Antibody mutations at a helical site on a phage protein

An arginine on one of the target's helices faces both kinds of charge at once: a glutamate of the starting antibody pairs with it, while an antibody arginine sits close by. The target is a phage tail assembly chaperone-like domain-containing protein, and the site consists of two helical stretches and the loop between them. All structures and binding effects described here come from computation, not from experiment.

Target sequence: MFASKSTRGFYDAEIHGVSLIPDDAIEISAEYHAELLAGESEGKIITWRDDGLPVLVDPPPPSDEVLAAVERAWRDQRLSETDGVVARHRDEQEEGSEATLAARQYSELQAYRRALRNWPESGEFPLIDHRPAAPPWLAEQTQ

Starting antibody Fv: VH: QVQLVQSGAEVKKPGSSVKVSCKASGGTFTDNDVHWVRQAPGQGLEWIGRIDPYDGETNYNQKFKGRATITADKSTSTAYMELSSLRSEDTAVYYCARGGFDDDGFLAYWGQGTLVTVSS VL: QIQLTQSPSSLSASVGDRVTITCSASSSVEDLYWYQQKPGKAPKAWIYYADKLASGVPSRFSGSGSGTDYTLTISSLQPEDFATYYCQQYWYLPHTFGGGTKVEIK

In silico complex, binder last:
Amino acid sequence: MFASKSTRGFYDAEIHGVSLIPDDAIEISAEYHAELLAGESEGKIITWRDDGLPVLVDPPPPSDEVLAAVERAWRDQRLSETDGVVARHRDEQEEGSEATLAARQYSELQAYRRALRNWPESGEFPLIDHRPAAPPWLAEQTQ
Amino acid sequence: QVQLVQSGAEVKKPGSSVKVSCKASGGTFTDNDVHWVRQAPGQGLEWIGRIDPYDGETNYNQKFKGRATITADKSTSTAYMELSSLRSEDTAVYYCARGGFDDDGFLAYWGQGTLVTVSS
Amino acid sequence: QIQLTQSPSSLSASVGDRVTITCSASSSVEDLYWYQQKPGKAPKAWIYYADKLASGVPSRFSGSGSGTDYTLTISSLQPEDFATYYCQQYWYLPHTFGGGTKVEIK
Repeated sequence: MFASKSTRGFYDAEIHGVSLIPDDAIEISAEYHAELLAGESEGKIITWRDDGLPVLVDPPPPSDEVLAAVERAWRDQRLSETDGVVARHRDEQEEGSEATLAARQYSELQAYRRALRNWPESGEFPLIDHRPAAPPWLAEQTQ
Repeated sequence: QVQLVQSGAEVKKPGSSVKVSCKASGGTFTDNDVHWVRQAPGQGLEWIGRIDPYDGETNYNQKFKGRATITADKSTSTAYMELSSLRSEDTAVYYCARGGFDDDGFLAYWGQGTLVTVSS
Repeated sequence: QIQLTQSPSSLSASVGDRVTITCSASSSVEDLYWYQQKPGKAPKAWIYYADKLASGVPSRFSGSGSGTDYTLTISSLQPEDFATYYCQQYWYLPHTFGGGTKVEIK
């Protein structure tokens, strides 16, 4: 297995042929190549040292604008996932049907959804560690 | 602190309409439902309907469906209830009320009431 | 629709008396709420979740019950407690109130 700094690519002599491997390529083990790909799939970046060796580094931290966008998308997804639970409960109330949620569960869901709606205006936004917490029972209802 | 201030008393003729306003201050207007409840002279409390100011979703007591229209204006933090085709039995004090933090159905905060008198 | 029947419709009692008001639902409800209303005033939130006192409500008030049968109790009646008390359910639509219990002080 070969790695080229000039092309930022990986080459296999049996697949690419020797004439297609860049002149600056250095030989790396198949195990090391797999390690680089595993790190990349976990969110690290492959970069090349001056000696041509590819290595893993951490990506730069996201901007405040990117963090805010991620947290708004997270919030919108949580609201979307619970819309059906609210709609079912409202239909049950109007029809007089036996409710699927207990009174306390519905109250907790309302409080959670209010916290989600207000998350971008929270003093802790966009800190992921301070996201509104879902009621523990909710996972069984959103399948 | 949440406060609800309603529009003033009104005298109406049968067959007309009335629109009562409810201006909220304190807290976040879109956090809780606004409910409308009326009380005829010497009588008990009767629920008319509700609105979620966040998305405009409403529910009405079937008794008033077709005559009552509840709306909310986020920009002014004001809810409205309009009752059409008025009759003498619609003479009542009309209240707006809001849910509390933990329970939108428990009417934690009440407006001062608006007397609507329907007479020929 | 859920009918709430309050009993008694009115009562007279002396300062210091223990007073009990009942609210009976036509079908089981999850929770019940109580409001106090004085003449010429808007109702006030009084008891929520059947047994929890709203902010500022004196500890002589208590609530209990579940299912169809609920009570509001005043352990030692005071002159400022004269009012009409309403129960309410919001679990089913339409939301409904009891007919009220008027408490008069003698």

Numbering runs sequentially along each chain. Antibody residues are marked VH or VL, and residues with no chain label belong to the target. The arginine is R90, and its neighbours are VH E57 and VH R50. On the other helical stretch, VH meets R114, R117 and N118, while VL Y49 reaches R104 and S107. The third VL loop covers the region from H89 to A103. Each step is compared with the baseline, the best design up to that point.

Step 1. Three mutations come together: D to A at VH position 52, Y to T at VH position 54 and Y to R at VL position 92. Predicted affinity decreases. In the baseline, VH D52 forms a salt bridge with R117, VH Y54 lies against the same arginine, and VL Y92 rests on G96. The variant cannot be placed reliably on the target, and no single mutation can be blamed.

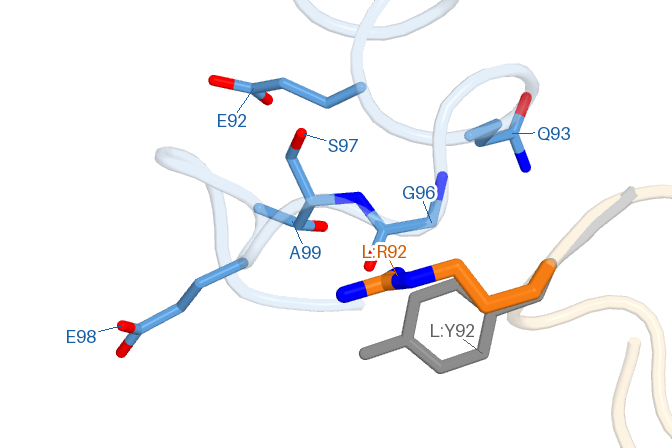
Y to R at VL position 92, overlaid on the baseline pose near Q93, G96 and S97, with the old side chain gray, the new one orange and target residues blue. Here and below, any dashes link polar atoms that lie close in one sampled model; the text goes by what most predictions agree on, which may be fewer bonds.

Step 2. With Y to G at VH position 54 alone, predicted binding is weaker. Glycine has no side chain to replace the ring that lies against R117. Aromatic faces pair well with arginine's flat, charged end, so losing the ring is a plausible cause, although there is no dependable model of the new complex.

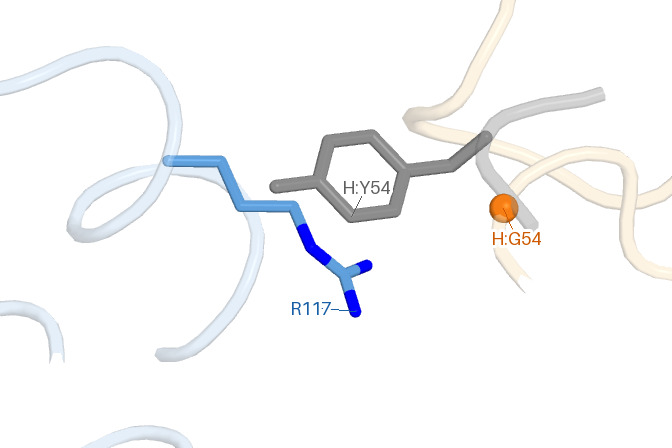
Y to G at VH position 54, beside R117.

Step 3. Changing L to K at VL position 93 makes the modelled interaction weaker. The leucine rests against Q93 and E94, and its backbone hydrogen-bonds to that of Q93. Lysine might seem a natural partner for E94, but no trustworthy pose emerges to support that pairing. The position may prefer a compact nonpolar side chain.

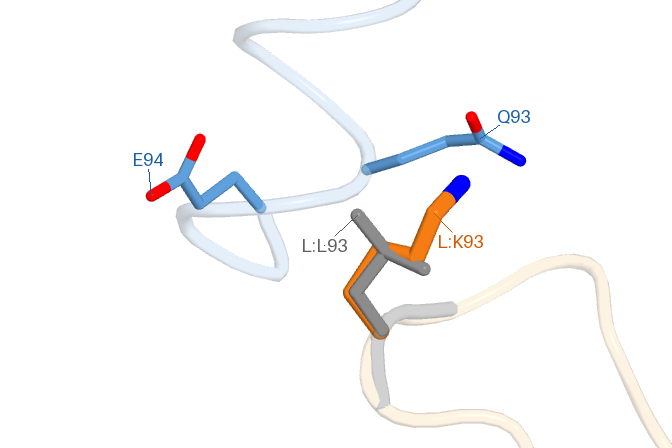
L to K at VL position 93, overlaid on the baseline pose beside Q93 and E94.

Step 4. The combination of Y to F at VH position 54, D to N at VH position 102 and L to Q at VL position 93 is disfavored by the calculation. The original residues supply, respectively, packing against R117, a backbone hydrogen bond to S107, and packing against Q93 and E94. The variant's placement is uncertain, so neither the surviving contacts nor the costly mutation can be identified.

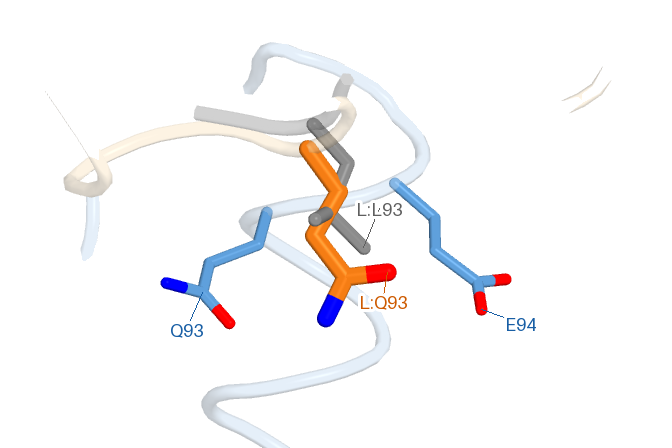
L to Q at VL position 93, with Q93 and E94.

Step 5. VH receives D to Y at position 52, Y to G at position 54 and G to Q at position 100, a set expected to reduce affinity. It removes both the acid and the ring that meet R117, and adds bulk where VH G100 only grazes R114. Without a reliable pose, the new tyrosine's role is unknown. The starting design remains the baseline.

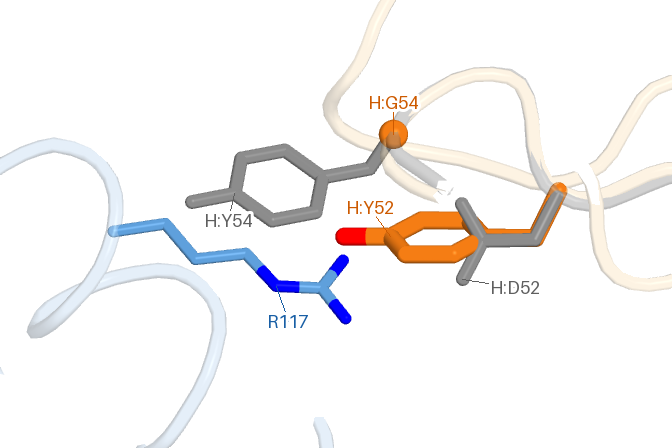
D to Y at VH position 52 and Y to G at VH position 54, overlaid on the baseline pose near R117.

Step 6. After W to F at VL position 91, predicted affinity decreases. The tryptophan spreads across H89, A99, A102 and A103, and its backbone hydrogen-bonds to Q93. Phenylalanine is smaller and has no polar group on its ring, so it may cover less surface while offering nothing in return. The variant's geometry is too uncertain to confirm this.

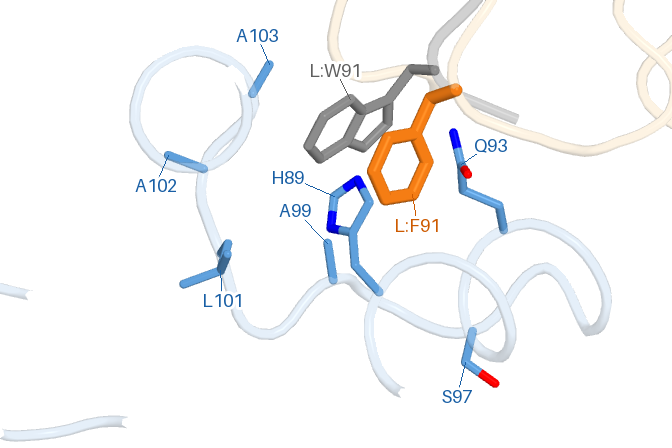
W to F at VL position 91, among residues including H89, A99, A102 and A103.

Step 7. This step joins E to F at VH position 57, W to Y at VL position 91 and L to I at VL position 93. Predicted binding is stronger, and the variant becomes the baseline. VH F57 lies against R90 in place of the old salt bridge, while VH D52 leaves R117 and joins VH D55 in pairing with R90. The backbone of VH T30 picks up R117, and that of VH D102 lets go of S107. VL Y91 touches A99 and hydrogen-bonds to its backbone, and VL I93 stays against Q93. Surrounding R90 with a ring and acids may help, but the gain belongs to the mutations as a set.

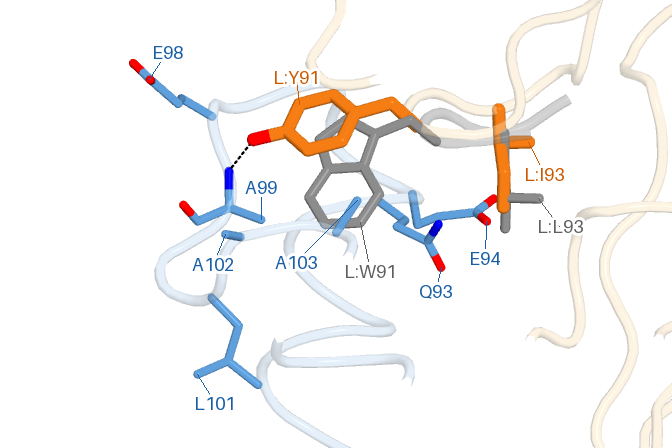
W to Y at VL position 91 and L to I at VL position 93, near Q93, E94 and A99.

Step 8. The mutation E to F at VL position 30 is expected to enhance affinity, and it is carried forward. The glutamate touches A102 and hydrogen-bonds to the backbone of A103. Phenylalanine instead covers H89, A99, A102 and A103, the patch once occupied by VL W91. A nonpolar ring probably suits these alanines better than a charge does. VL Y91 also gains contact with H89 and E92, and VH D102 recovers its backbone bond to S107.

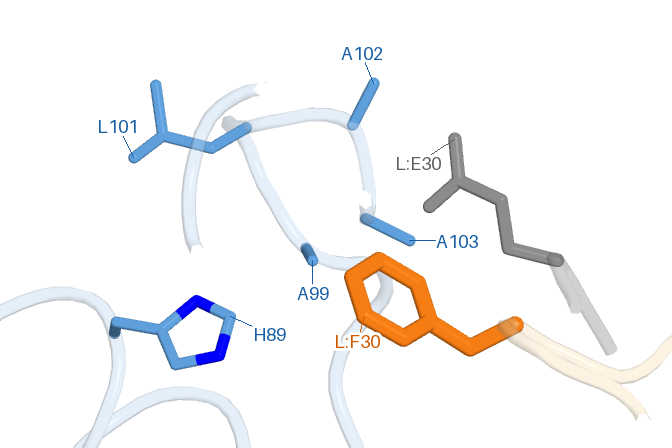
E to F at VL position 30, with H89, A99, L101, A102 and A103.

Step 9. With D to N at VH position 31, predicted affinity decreases sharply. Both residues lie against R114 and bond to it through their backbone, but only aspartate hydrogen-bonds to N118. The bonds from VH D102 and VL Y49 to S107 also disappear, and new contacts from VL Y90 and VL Y91 do not compensate. Since the shape hardly changes, the negative charge probably matters on this arginine-rich helix.

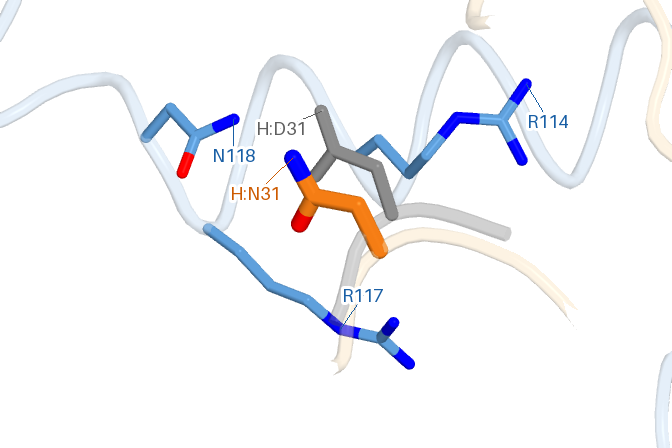
D to N at VH position 31, with R114, R117 and N118.

Step 10. Changing Y to R at VL position 49 makes predicted binding much weaker. The tyrosine leans on R104 and hydrogen-bonds to S107. Arginine would bring another positive charge toward R104, which already has VL K52 nearby. Repulsion is a reasonable inference, though the calculation settles on no clear arrangement.

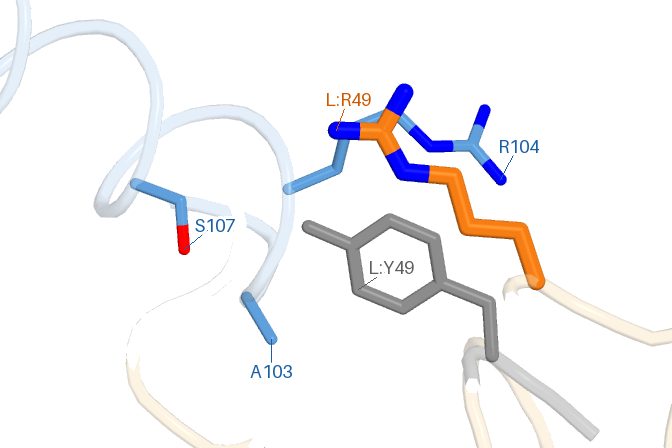
Y to R at VL position 49, with A103, R104 and S107.

Step 11. Together, F to E at VH position 57, D to L at VH position 102 and F to Y at VL position 30 are strongly disfavored by the calculation. VH E57 regains its salt bridge with R90, and VH L102 keeps the backbone bond to S107. VL Y30 touches A99 and bonds to its backbone, but no longer covers H89, A102 or A103. The lost packing may outweigh the new polar contacts, though the mutations' effects cannot be separated.

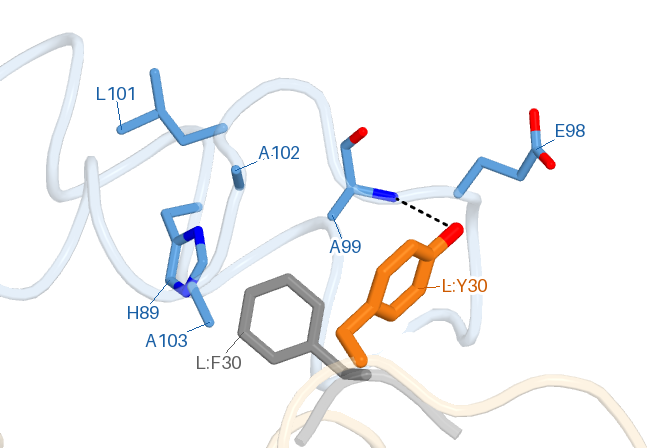
F to Y at VL position 30, near H89, A99, A102 and A103.

Step 12. The mutations are F to H at VH position 57, N to L at VH position 59 and Y to H at VL position 91. The modelled interaction gets far weaker. VH H57 still meets R90, while VH L59 trades a hydrogen bond to E94 for packing against Q93 and E94. VL Y91 nestles among H89, E92, Q93 and A99 and bonds to the backbone of S97 and A99, whereas histidine holds no lasting contact. That is the most visible loss, but bonds to R117 and S107 also vanish elsewhere, and no mutation is isolated.

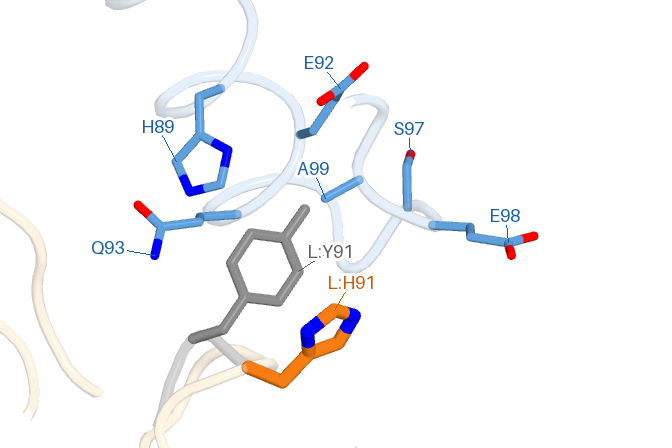
Y to H at VL position 91, near H89, E92, Q93, S97 and A99.

Step 13. On its own, F to R at VL position 30 is expected to reduce affinity greatly. Where phenylalanine covers H89 and the alanines, arginine merely brushes E98, A99, L101 and A102. VL Y91 also loses H89 and E92, and VH D31 loses its bond to N118. With both glutamate and arginine ranking below phenylalanine, this patch appears to prefer a nonpolar ring to either charge.

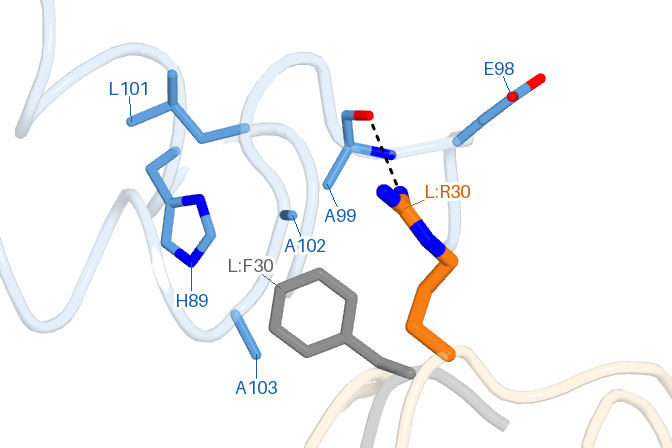
F to R at VL position 30, near H89, E98, A99, L101 and A102.

Step 14. Predicted binding is weaker with Y to H at VH position 54, so the baseline from step 8 stands. Histidine still rests against R117, but the backbone bond from VH T30 to that arginine is lost. The larger tyrosine ring may hold R117 in a better position, which would also fit the glycine result in step 2.

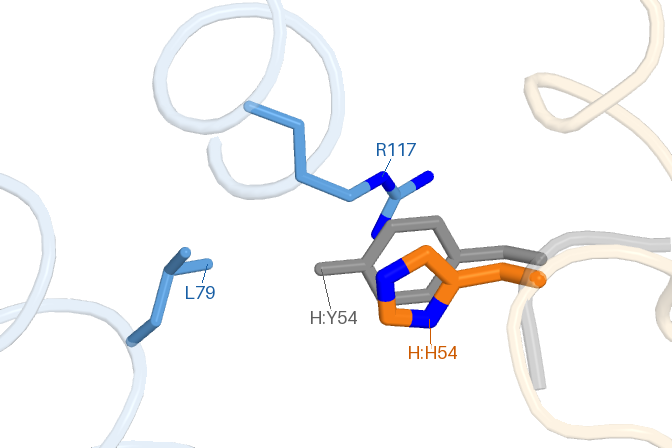
Y to H at VH position 54, with L79 and R117.

Step 15. With D to V at VH position 103, predicted affinity increases, and the mutation is kept. Neither side chain does more than skim S107, so direct contact does not explain the gain. Next door, VH D102 gives up its backbone bond to S107, settles against A111 and forms a salt bridge with R114, while the backbone of VH D104 takes over S107. Removing the middle charge from a run of aspartates may let the loop sit more favorably.

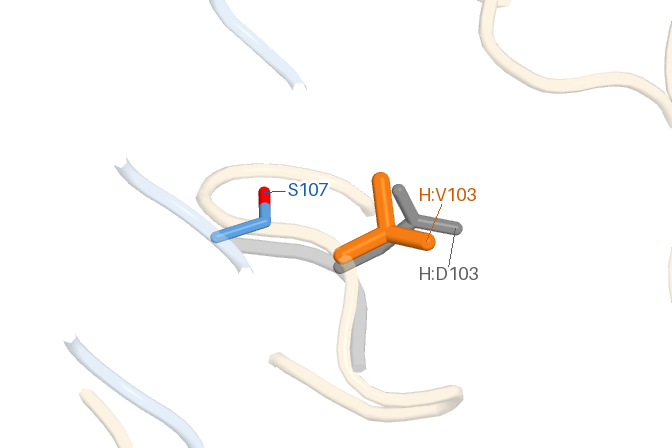
D to V at VH position 103, beside S107.

The best design overall comes from step 15. It carries VH F57, VH V103, VL F30, VL Y91 and VL I93. Its interface is modelled with confidence, and its predicted binding is much stronger than that of the start.

Final antibody Fv: VH: QVQLVQSGAEVKKPGSSVKVSCKASGGTFTDNDVHWVRQAPGQGLEWIGRIDPYDGFTNYNQKFKGRATITADKSTSTAYMELSSLRSEDTAVYYCARGGFDVDGFLAYWGQGTLVTVSS VL: QIQLTQSPSSLSASVGDRVTITCSASSSVFDLYWYQQKPGKAPKAWIYYADKLASGVPSRFSGSGSGTDYTLTISSLQPEDFATYYCQQYYYIPHTFGGGTKVEIK

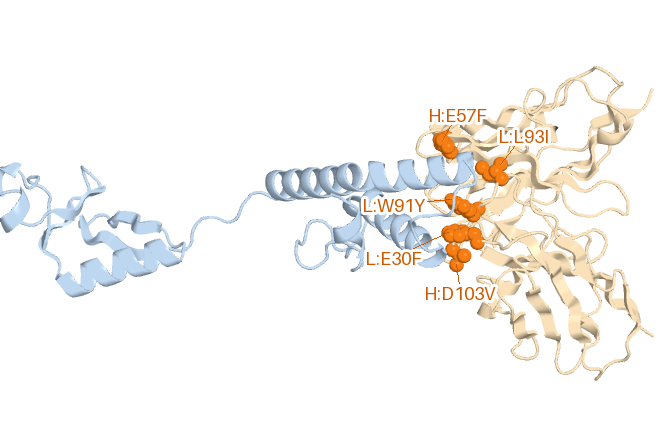
The whole final complex, with the target pale blue, the antibody pale orange and the side chains that differ from the start as orange spheres.

Around the target's loop, the predictions favor a nonpolar ring at VL position 30 to cover H89 and the alanines, and a tyrosine at VL position 91 that both packs and bonds to exposed backbone. A branched nonpolar residue appears to suit VL position 93, against Q93.

Along the helices, they favor meeting arginines with rings and acids. VH F57, VH D52 and VH D55 surround R90, VH Y54 lies against R117, and VL Y49 spans R104 and S107. VH D31 bonds to N118, and VH D102 pairs with R114 when valine occupies VH position 103.

The calculations disfavor positive charge at VL positions 30, 49 and 93, a smaller residue at VH position 54, and neutralizing VH D31. Even conservative swaps deserve caution here, since a similar side chain can keep its main contact while predicted affinity falls.